The target is a lipocalin-like domain-containing protein from Prevotellaceae.

Target sequence: MKKFFTLIAAVAMAASMNAQTLSFDTDYASGSVPATFSANGLVLSIVDTASKLSVDKNSAYFGTDDSYQKFDKRLKSGGKSSSNNNLTLTLPSDGTLKVYARTGSSSATNRNVILTQNDAELANKILLESEAVSVNMMVDGEEVAKKVYPAVSVAVKAGDVSITYPIGSINFYGFEFVAAGTTGISDIQAPKSSKNGATLNLLGQKVANDAKGIVIKNGKKFINK

Starting minibinder sequence: SEEKIRKVDREYVEDLRQALAYFQKHMRNADGPDDAAEVLEDFLDNVRNIRVEYLEKRRAALR

Predicted complex (target, then binder):
């Protein structure tokens, strides 16, 4: 029974199932942050010996105009990076990392985030508020324009990725990792659509990785059946 | 409904209290005037966002 339908669903589920996200919980009051945050196989190690970092409630959307997700908290670096203020993200395998971050000041146009691994610079991106796109979303029954910010996306290896911000503070909303090989079916480009998907769409909410299908949702769709 | 409005009002006050607490912490740790200006700018942005969200929720609760 089942057959290619199952395969297409499995590929979509594998991509969805392998997305691993670390974001910040709502429960931090003002005060110092912990030395690490861990979620979904990702570990963020934090050096904050000057007591400048904090997690606070602030919502932002990241992605593209037709595929975005919302975060409701952020880790504010509180200053530029130094030996007393820096982050390291430890990844469980090779794959693709997305960093969801914004400049710490809405008037700054020169603040960057640098990702480094094994002494190689993987990315050096100036984060500009002007790169956000406006998307009309339904909020509480009314259509309201909200900004959607781009992610910083890079290929990474297992192990530690150093995150620095040498010019000024950066606000981090989350990190998303997809392990290499999660497209599953080798290099075949998914028969075109069928496999991949076509898909999907999205919405923001990340569901359990093992959902099937494409995402979004709760309980739905999976494929699994 | 009145219960929804009371909940929205309480959340607004609590969000403002949290924003003020974060502002106080970061201002105490600020190093120099540029750092302090950034802390103030961030606080003002947070308060503005809290108020926008509050007005949206309160309008929805009045329907």
């Amino acid at each position: 029974m089942k057959k290619f339908f199952t395969l297409i669903a499995a590929v979509a589920m594998a991509a969805s199932m392998n997305a691993q996200t670390l974001s910040f919980d709502t429960d931090y009051a003002s005060g110092s942050v912990p030395a690490t945050f861990s979620a979904n196989g990702l570990v963020l190690s934090i050096v904050d010996t000057a007591s400048k970092l904090s997690v606070d409630k602030n919502s932002a959307y990241f992605g593209t105009d037709d595929s975005y997700q919302k975060f409701d908290k952020r880790l504010k670096s509180g200053g530029k990076s130094s030996s007393n203020n820096n982050l390291t993200l430890t990844l469980p395998s090779d794959g693709t990392l997305k960093v969801y971050a914004r400049t710490g000041s809405s008037s700054a146009t020169n603040r960057n985030v640098i990702l480094t691994q094994n002494d190689a610079e993987l990315a050096n991106k100036i984060l500009l508020e002007s790169e956000a796109v406006s998307v009309n979303m339904m909020v509480d029954g009314e259509e309201v324009a909200k900004k959607v910010y781009p992610a910083v996306s890079v290929a990474v290896k297992a192990g530690d990725v150093s995150i620095t911000y040498p010019i000024g503070s950066i606000n981090f909303y989350g990190f998303e990792f997809v392990a290499a090989g999660t497209t599953g079916i080798s290099d075949i480009q998914a028969p075109k659509s069928s496999k991949n998907g076509a898909t999907l769409n999205l919405l923001g909410q990340k569901v359990a990785n093992d959902a099937k299908g494409i995402v979004i949702k709760n309980g739905k769709k999976f494929i699994n059946k | 409904s009145e219960e929804k409005i009371r909940k929205v009002d309480r959340e607004y006050v609590e969000d403002l209290r949290q924003a003020l607490a974060y502002f106080q912490k970061h201002m105490r740790n600020a190093d120099g005037p540029d750092d302090a200006a950034e802390v103030l700018e961030d606080f003002l942005d947070n308060v503005r966002n809290i108020r926008v969200e509050y007005l949206e929720k309160r309008r929805a609760a009045l329907r």

Every structure and binding effect described here is computed, not measured.

We begin by changing the binder's alanine 21 to proline and glutamate 41 to glycine. Ala21 has no steady partner, while Glu41 hydrogen-bonds to and rests against the target's Ser105. The predicted effect is unfavorable, and no reliable binding pose emerges. Proline and glycine both tend to destabilize helices, so either could be responsible. The starting design remains our template, the best design so far.

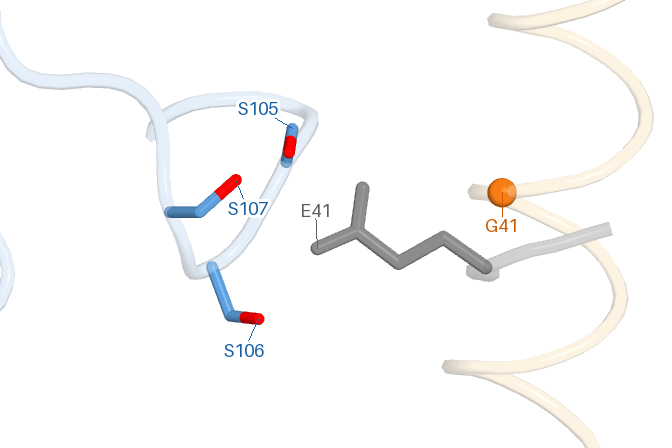
Glutamate 41 to glycine near Ser105, Ser106 and Ser107, with the old side chain gray, the new one orange and target residues blue. Each close-up shows one of several predicted models, with close polar atoms joined by dashes; the text counts only contacts that most of the models share.

Now take alanine 21 to arginine with tyrosine 22 to asparagine. Tyr22 lies against the target's Ser30 and Asp56 and hydrogen-bonds to its Val55 backbone. Built from the template, this mutant is predicted to bind about equally well. Both new side chains only graze the target, but the binder's His26 gains a hydrogen bond to the backbone of target Lys52, perhaps compensating. We keep neither change.

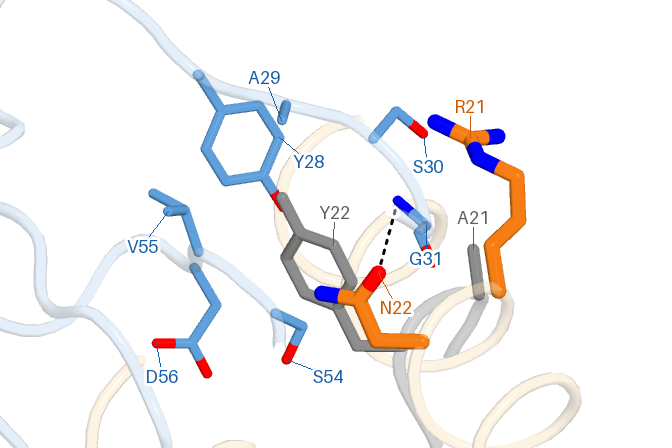
Tyrosine 22 to asparagine and alanine 21 to arginine, near target residues 28 to 31 and 54 to 56.

Next come aspartate 15 to tyrosine and glutamate 41 to arginine. Asp15 forms a salt bridge with the target's Lys57, and Glu41 engages its Ser105. Incorporating the pair is expected to reduce affinity, and the complex cannot be modelled with confidence. Both changes remove negative charge facing a lysine- and arginine-rich surface, a plausible cause. The template stands.

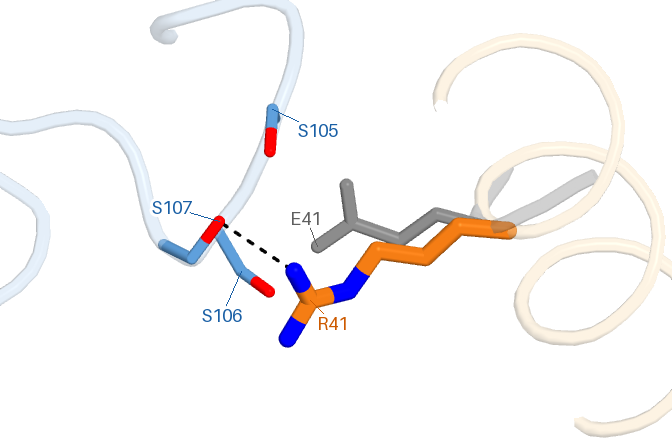
Glutamate 41 to arginine, beside the target's Ser105, Ser106 and Ser107.

Consider aspartate 31 to phenylalanine and arginine 59 to aspartate. The original residues just brush the target's Lys52 and Glu142, respectively. Predicted binding deteriorates, with no dependable pose, so we discard the mutant. Each change gives up a charge opposite to its neighbor's, and Asp59 could repel Glu142, but such faint contacts leave the cause uncertain.

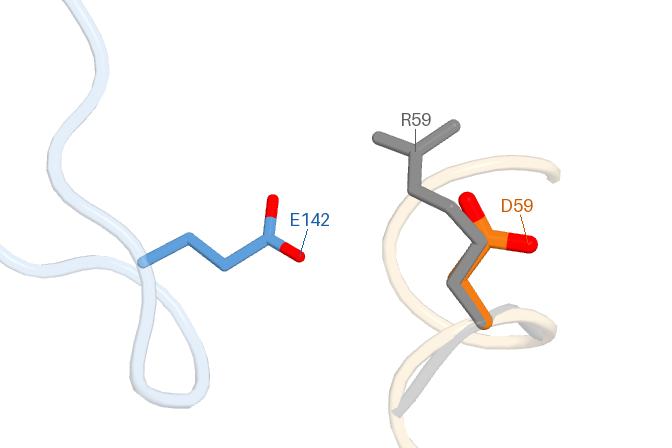
Arginine 59 to aspartate near the target's Glu142, overlaid on the template's pose.

We turn to histidine 26 to phenylalanine and lysine 57 to alanine. The binder's His26 hydrogen-bonds to target Ser54, and its Lys57 grazes target Asp140. In summary, predicted binding moves in neither direction. Phe26 lies against the target's Lys52 and Ser54, while Ala57 has no lasting contact. Ring packing may substitute for the hydrogen bond. We stay with the template.

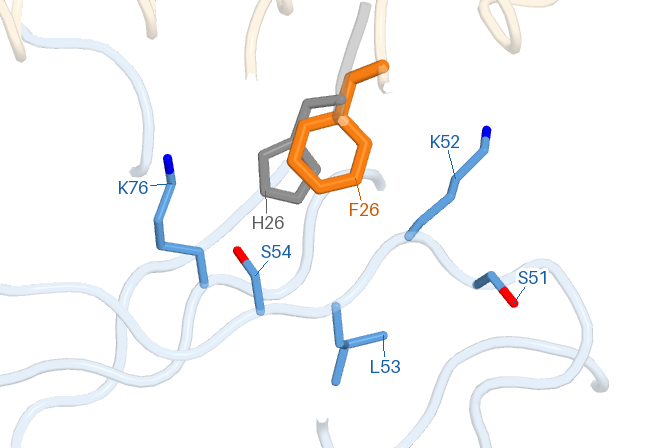
Histidine 26 to phenylalanine, with the target's Ser51 to Ser54 and Lys76.

What about aspartate 15 to asparagine with glutamate 56 to aspartate? These acids form salt bridges with the target's Lys57 and Lys146, respectively. The computed effect is unfavorable, and the binder finds no convincing placement. One change removes charge and the other shortens reach, so either bridge might suffer. Neither change goes forward.

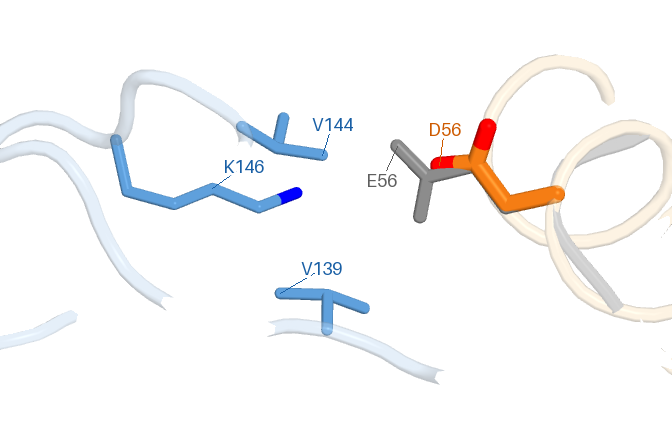
Glutamate 56 to aspartate near the target's Val139, Val144 and Lys146, overlaid on the template's pose.

Here we change aspartate 31 to glutamate, in the binder loop that skims the target's Lys52. The mutant is predicted to be neither stronger nor weaker than the template, which we retain. Glu31 makes no steady contact, suggesting that the extra length buys nothing here.

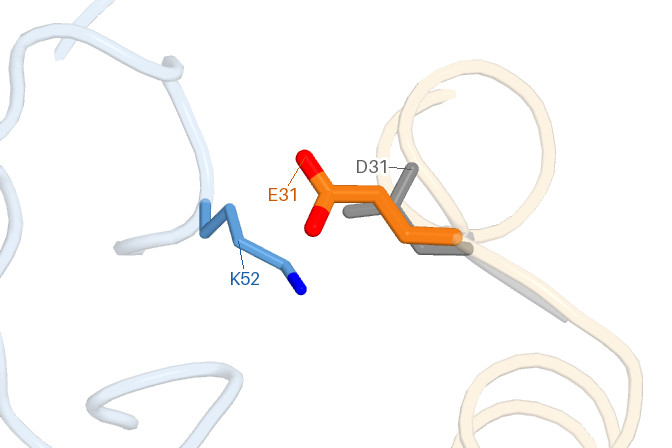
Aspartate 31 to glutamate, near the target's Lys52.

Another mutant combines aspartate 15 to lysine with asparagine 46 to glutamine. Asp15 pairs with the target's Lys57, while Asn46 hydrogen-bonds to its Asp56, Asn58 and Arg74. These changes are expected to lower affinity, and no reliable pose appears. Lysine facing lysine could repel, and the longer amide may fit poorly. Every replacement of Asp15 has fared badly, though always alongside another change. The template holds.

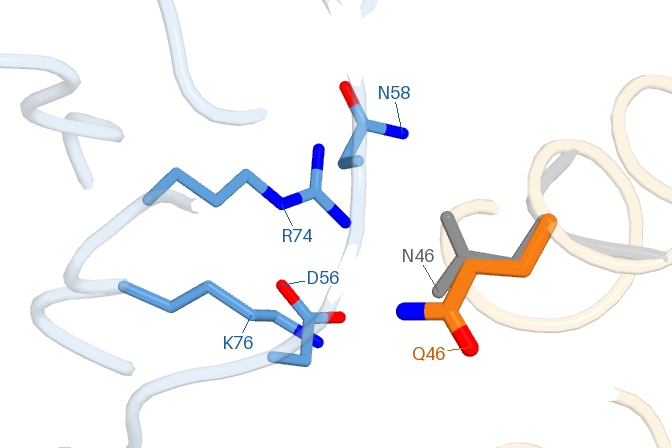
Asparagine 46 to glutamine near the target's Asp56, Asn58, Arg74 and Lys76, overlaid on the template's pose.

Now we try glutamate 38 to glutamine. Glu38 forms a salt bridge with the target's Arg111 and a hydrogen bond with its Ser169. Predicted binding persists essentially unchanged. The pose shifts, and Gln38 hydrogen-bonds to the backbone of target Ile167. The binder's Tyr22 and His26 trade some partners, and its Asp42 loses a bridge to target Lys76. A neutral polar group seems tolerable through rearrangement, but we keep the glutamate.

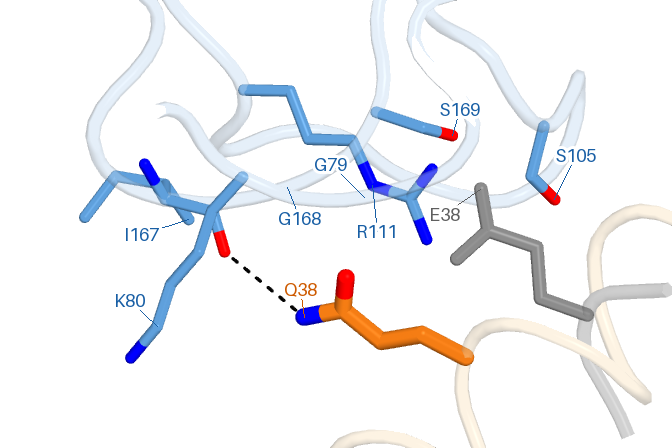
Glutamate 38 to glutamine, with target residues including Arg111, Ile167 and Ser169.

Take aspartate 35 to glutamate together with glutamate 38 to leucine. Asp35 pairs with the target's Lys52, and Glu38 with its Arg111 and Ser169. The predicted direction is downward, with no trustworthy pose. Unlike glutamine, leucine has no side-chain hydrogen bonds to offer this polar site, which may matter, although the pair cannot settle it. We return to the template.

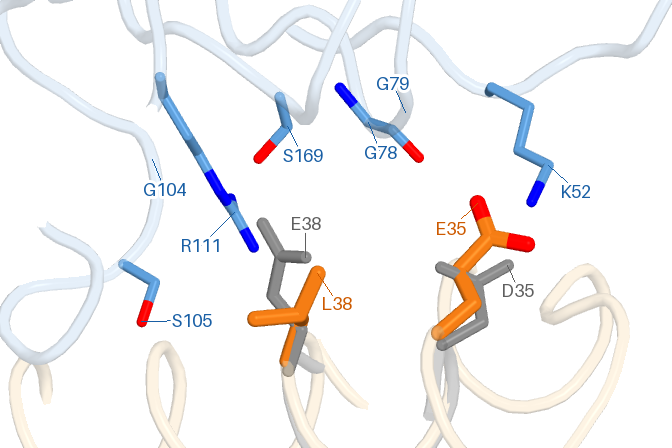
Glutamate 38 to leucine and aspartate 35 to glutamate near the target's Lys52, Arg111 and Ser169, overlaid on the template's pose.

Next are alanine 21 to lysine and tyrosine 22 to asparagine. Ala21 has no regular partner, whereas Tyr22 meets the target's Ser30, Val55 and Asp56. The prediction shows no real effect. Lys21 makes no steady contact, and Asn22 touches only lightly. The binder's Asn46 loses its bond to target Arg74, and its Glu53 approaches the like-charged target Asp72. These contacts do not explain why binding holds up. We adopt neither change.

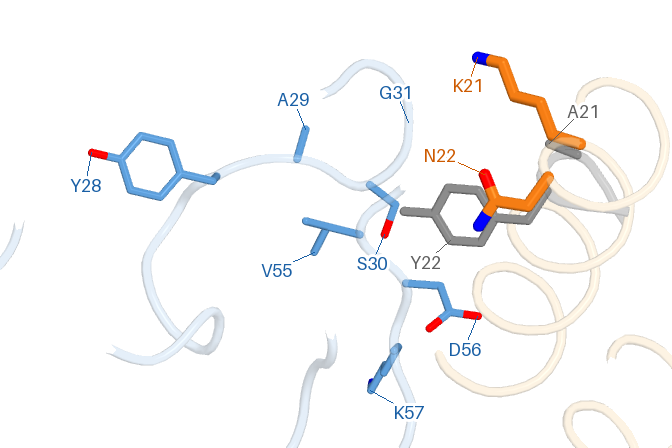
Tyrosine 22 to asparagine and alanine 21 to lysine, near target residues 28 to 31 and 55 to 57.

We then pair lysine 25 to threonine with glutamate 38 to tryptophan. Lys25 rests on the target's Gly31 and hydrogen-bonds to its backbone, while Glu38 engages its Arg111 and Ser169. This mutant is the weaker predicted binder and lacks a dependable pose. A bulky, largely nonpolar ring may suit position 38 poorly, though the shorter Thr25 could also contribute. The template stays.

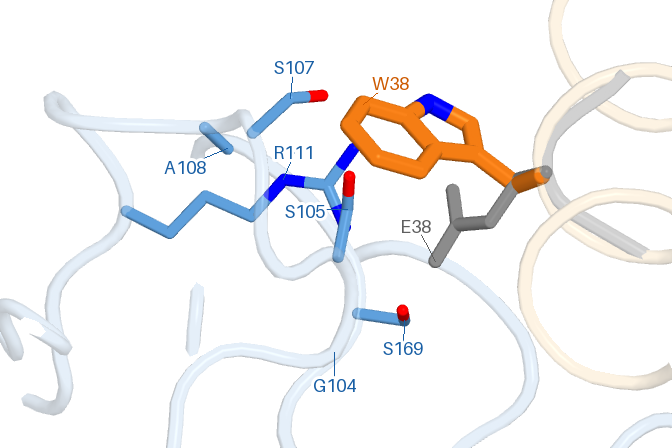
Glutamate 38 to tryptophan near the target's Ser105, Arg111 and Ser169, overlaid on the template's pose.

Consider alanine 30 to leucine, at a loop position that grazes the target's Lys52. Incorporating it is not expected to alter affinity appreciably. Leu30 still only brushes the lysine, so its bulk probably goes unused. The binder's Tyr22 gains packing on target Ser54, and its Asn29 a backbone hydrogen bond with Lys52, but we keep alanine.

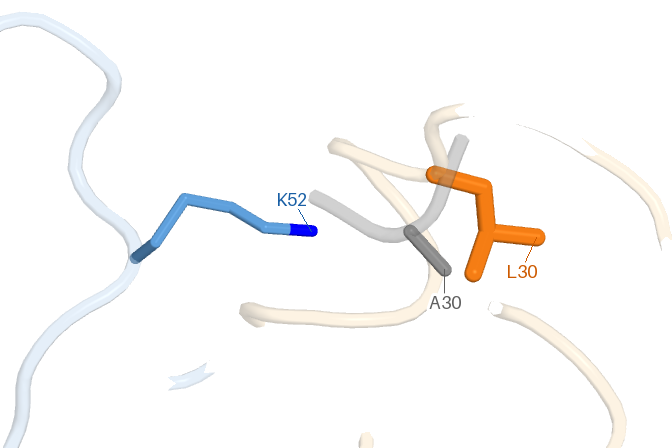
Alanine 30 to leucine, beside the target's Lys52.

Now come aspartate 42 to asparagine and arginine 59 to glycine. Asp42 bridges the target's Arg74 and Lys76, while Arg59 lightly meets its Glu142. Modelled binding deteriorates, and no convincing pose is found. Neutralizing an acid between basic residues is a likely cost, but glycine may loosen the helix, and the other mutant lacking Arg59 also fared badly. We set both changes aside.

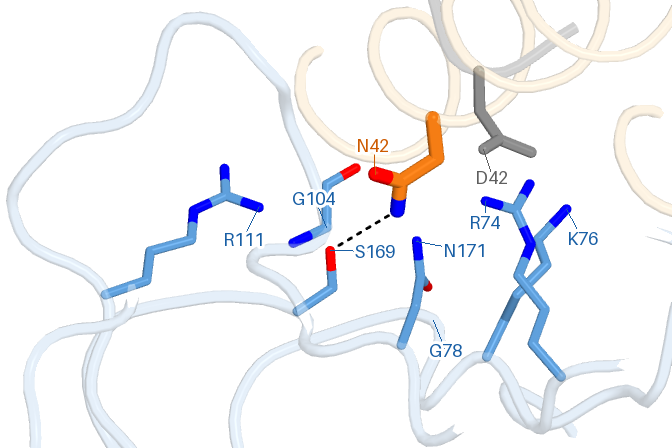
Aspartate 42 to asparagine, with target residues including Arg74, Lys76 and Asn171.

We next combine aspartate 35 to glutamate with asparagine 49 to glutamine. Asp35 pairs with the target's Lys52, and Asn49 skims its Asn58. The predicted direction is upward, and this mutant becomes the template. Glu35 keeps the salt bridge and adds packing against Lys52, while Gln49 hydrogen-bonds to Asn58 and the backbone of target Ser59. The binder's Asp45 also gains a bond to target Ser106. Longer reach may help at either position, and we cannot divide the credit. Glu35 is evidently tolerated here, which points toward Leu38 as the earlier problem.

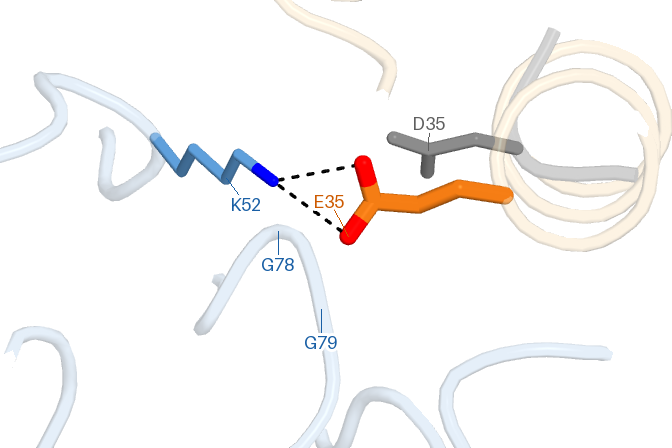
Aspartate 35 to glutamate, with the target's Lys52, Gly78 and Gly79.

On this template we change valine 39 to glutamate. Val39 has no steady contact with the target. The predicted effect is strongly favorable, and we carry the change forward. Glu39 forms a salt bridge with the target's Lys76, which the binder's His26 now also rests against. Hydrogen bonds are lost from binder Asn46 to target Asp56 and Arg74, and from binder Gln49 to target Asn58. Placing another acid at this basic patch appears to outweigh those losses comfortably.

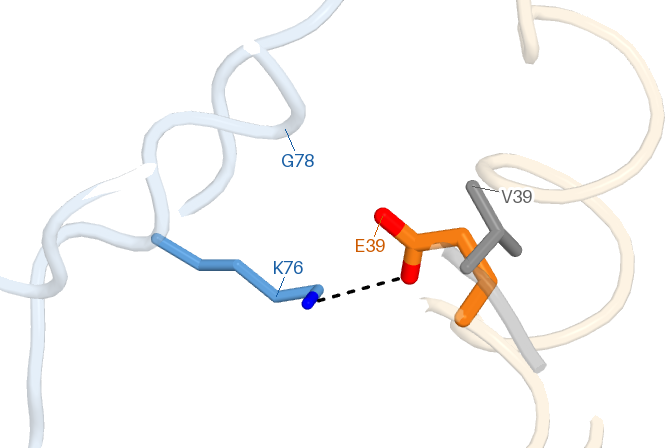
Valine 39 to glutamate, with the target's Lys76 and Gly78.

Now take alanine 60 to glycine, where the methyl group sits against the target's Asp140. Built from the updated template, the mutant is predicted to bind about as well. Gly60 only grazes Asp140, while the binder's Glu56 gains packing on target Val139, possibly offsetting the loss. We retain alanine.

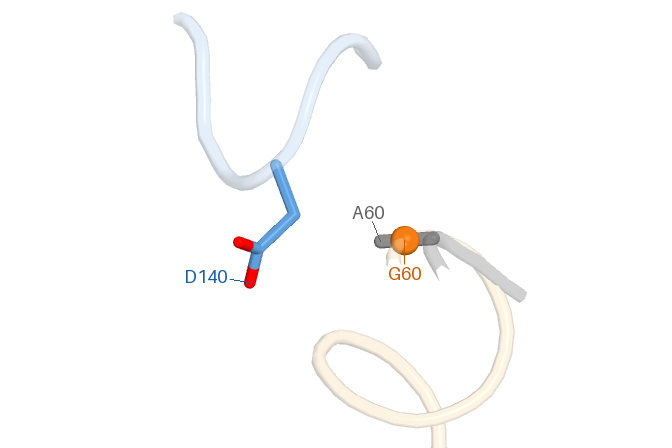
Alanine 60 to glycine, beside the target's Asp140.

The best design overall therefore carries aspartate 35 to glutamate, valine 39 to glutamate and asparagine 49 to glutamine. It is predicted to bind far better than the starting design, with a confidently modelled interface.

Final sequence: SEEKIRKVDREYVEDLRQALAYFQKHMRNADGPDEAAEELEDFLDNVRQIRVEYLEKRRAALR

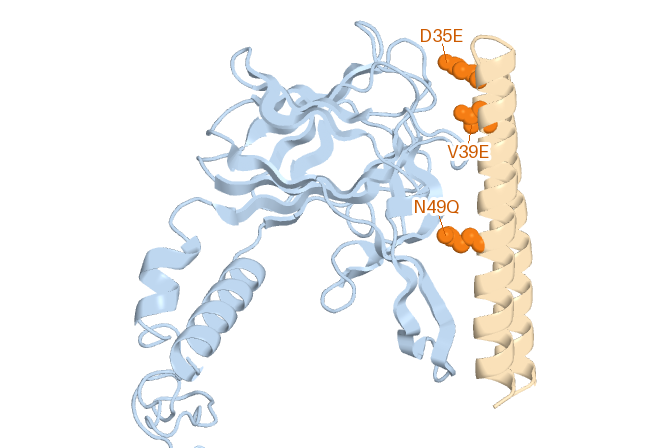
The whole final complex, with the target pale blue, the binder pale orange and the changed side chains as orange spheres.

So what does this target want? The predictions favor an acidic face on the binder's second helix. The clearest evidence is Glu39 opposite the target's Lys76. Around it, Asp42 pairs with target Arg74 and Lys76, Glu35 with Lys52, and Glu38 with Arg111, although glutamine is tolerated at 38. Farther out, the binder's Asp15 and Glu56 meet target Lys57 and Lys146, and its Arg59 meets Glu142.

The modelled interface also favors polar side chains that can reach their partners: binder Glu41 and Asp45 at the target's Ser105 to Ser107 loop, and binder Asn46 and Gln49 at target Asn58 and Ser59. Binder positions 22, 26, 30 and 60 appear more forgiving.

The predictions argue against removing or reversing the charge at binder positions 15, 41, 42 and 59, shortening Glu56, placing hydrophobic bulk at 31 or 38, and putting proline or glycine in mid-helix. These warnings all come from paired changes, so each is less certain than the predicted benefit of glutamate at 39.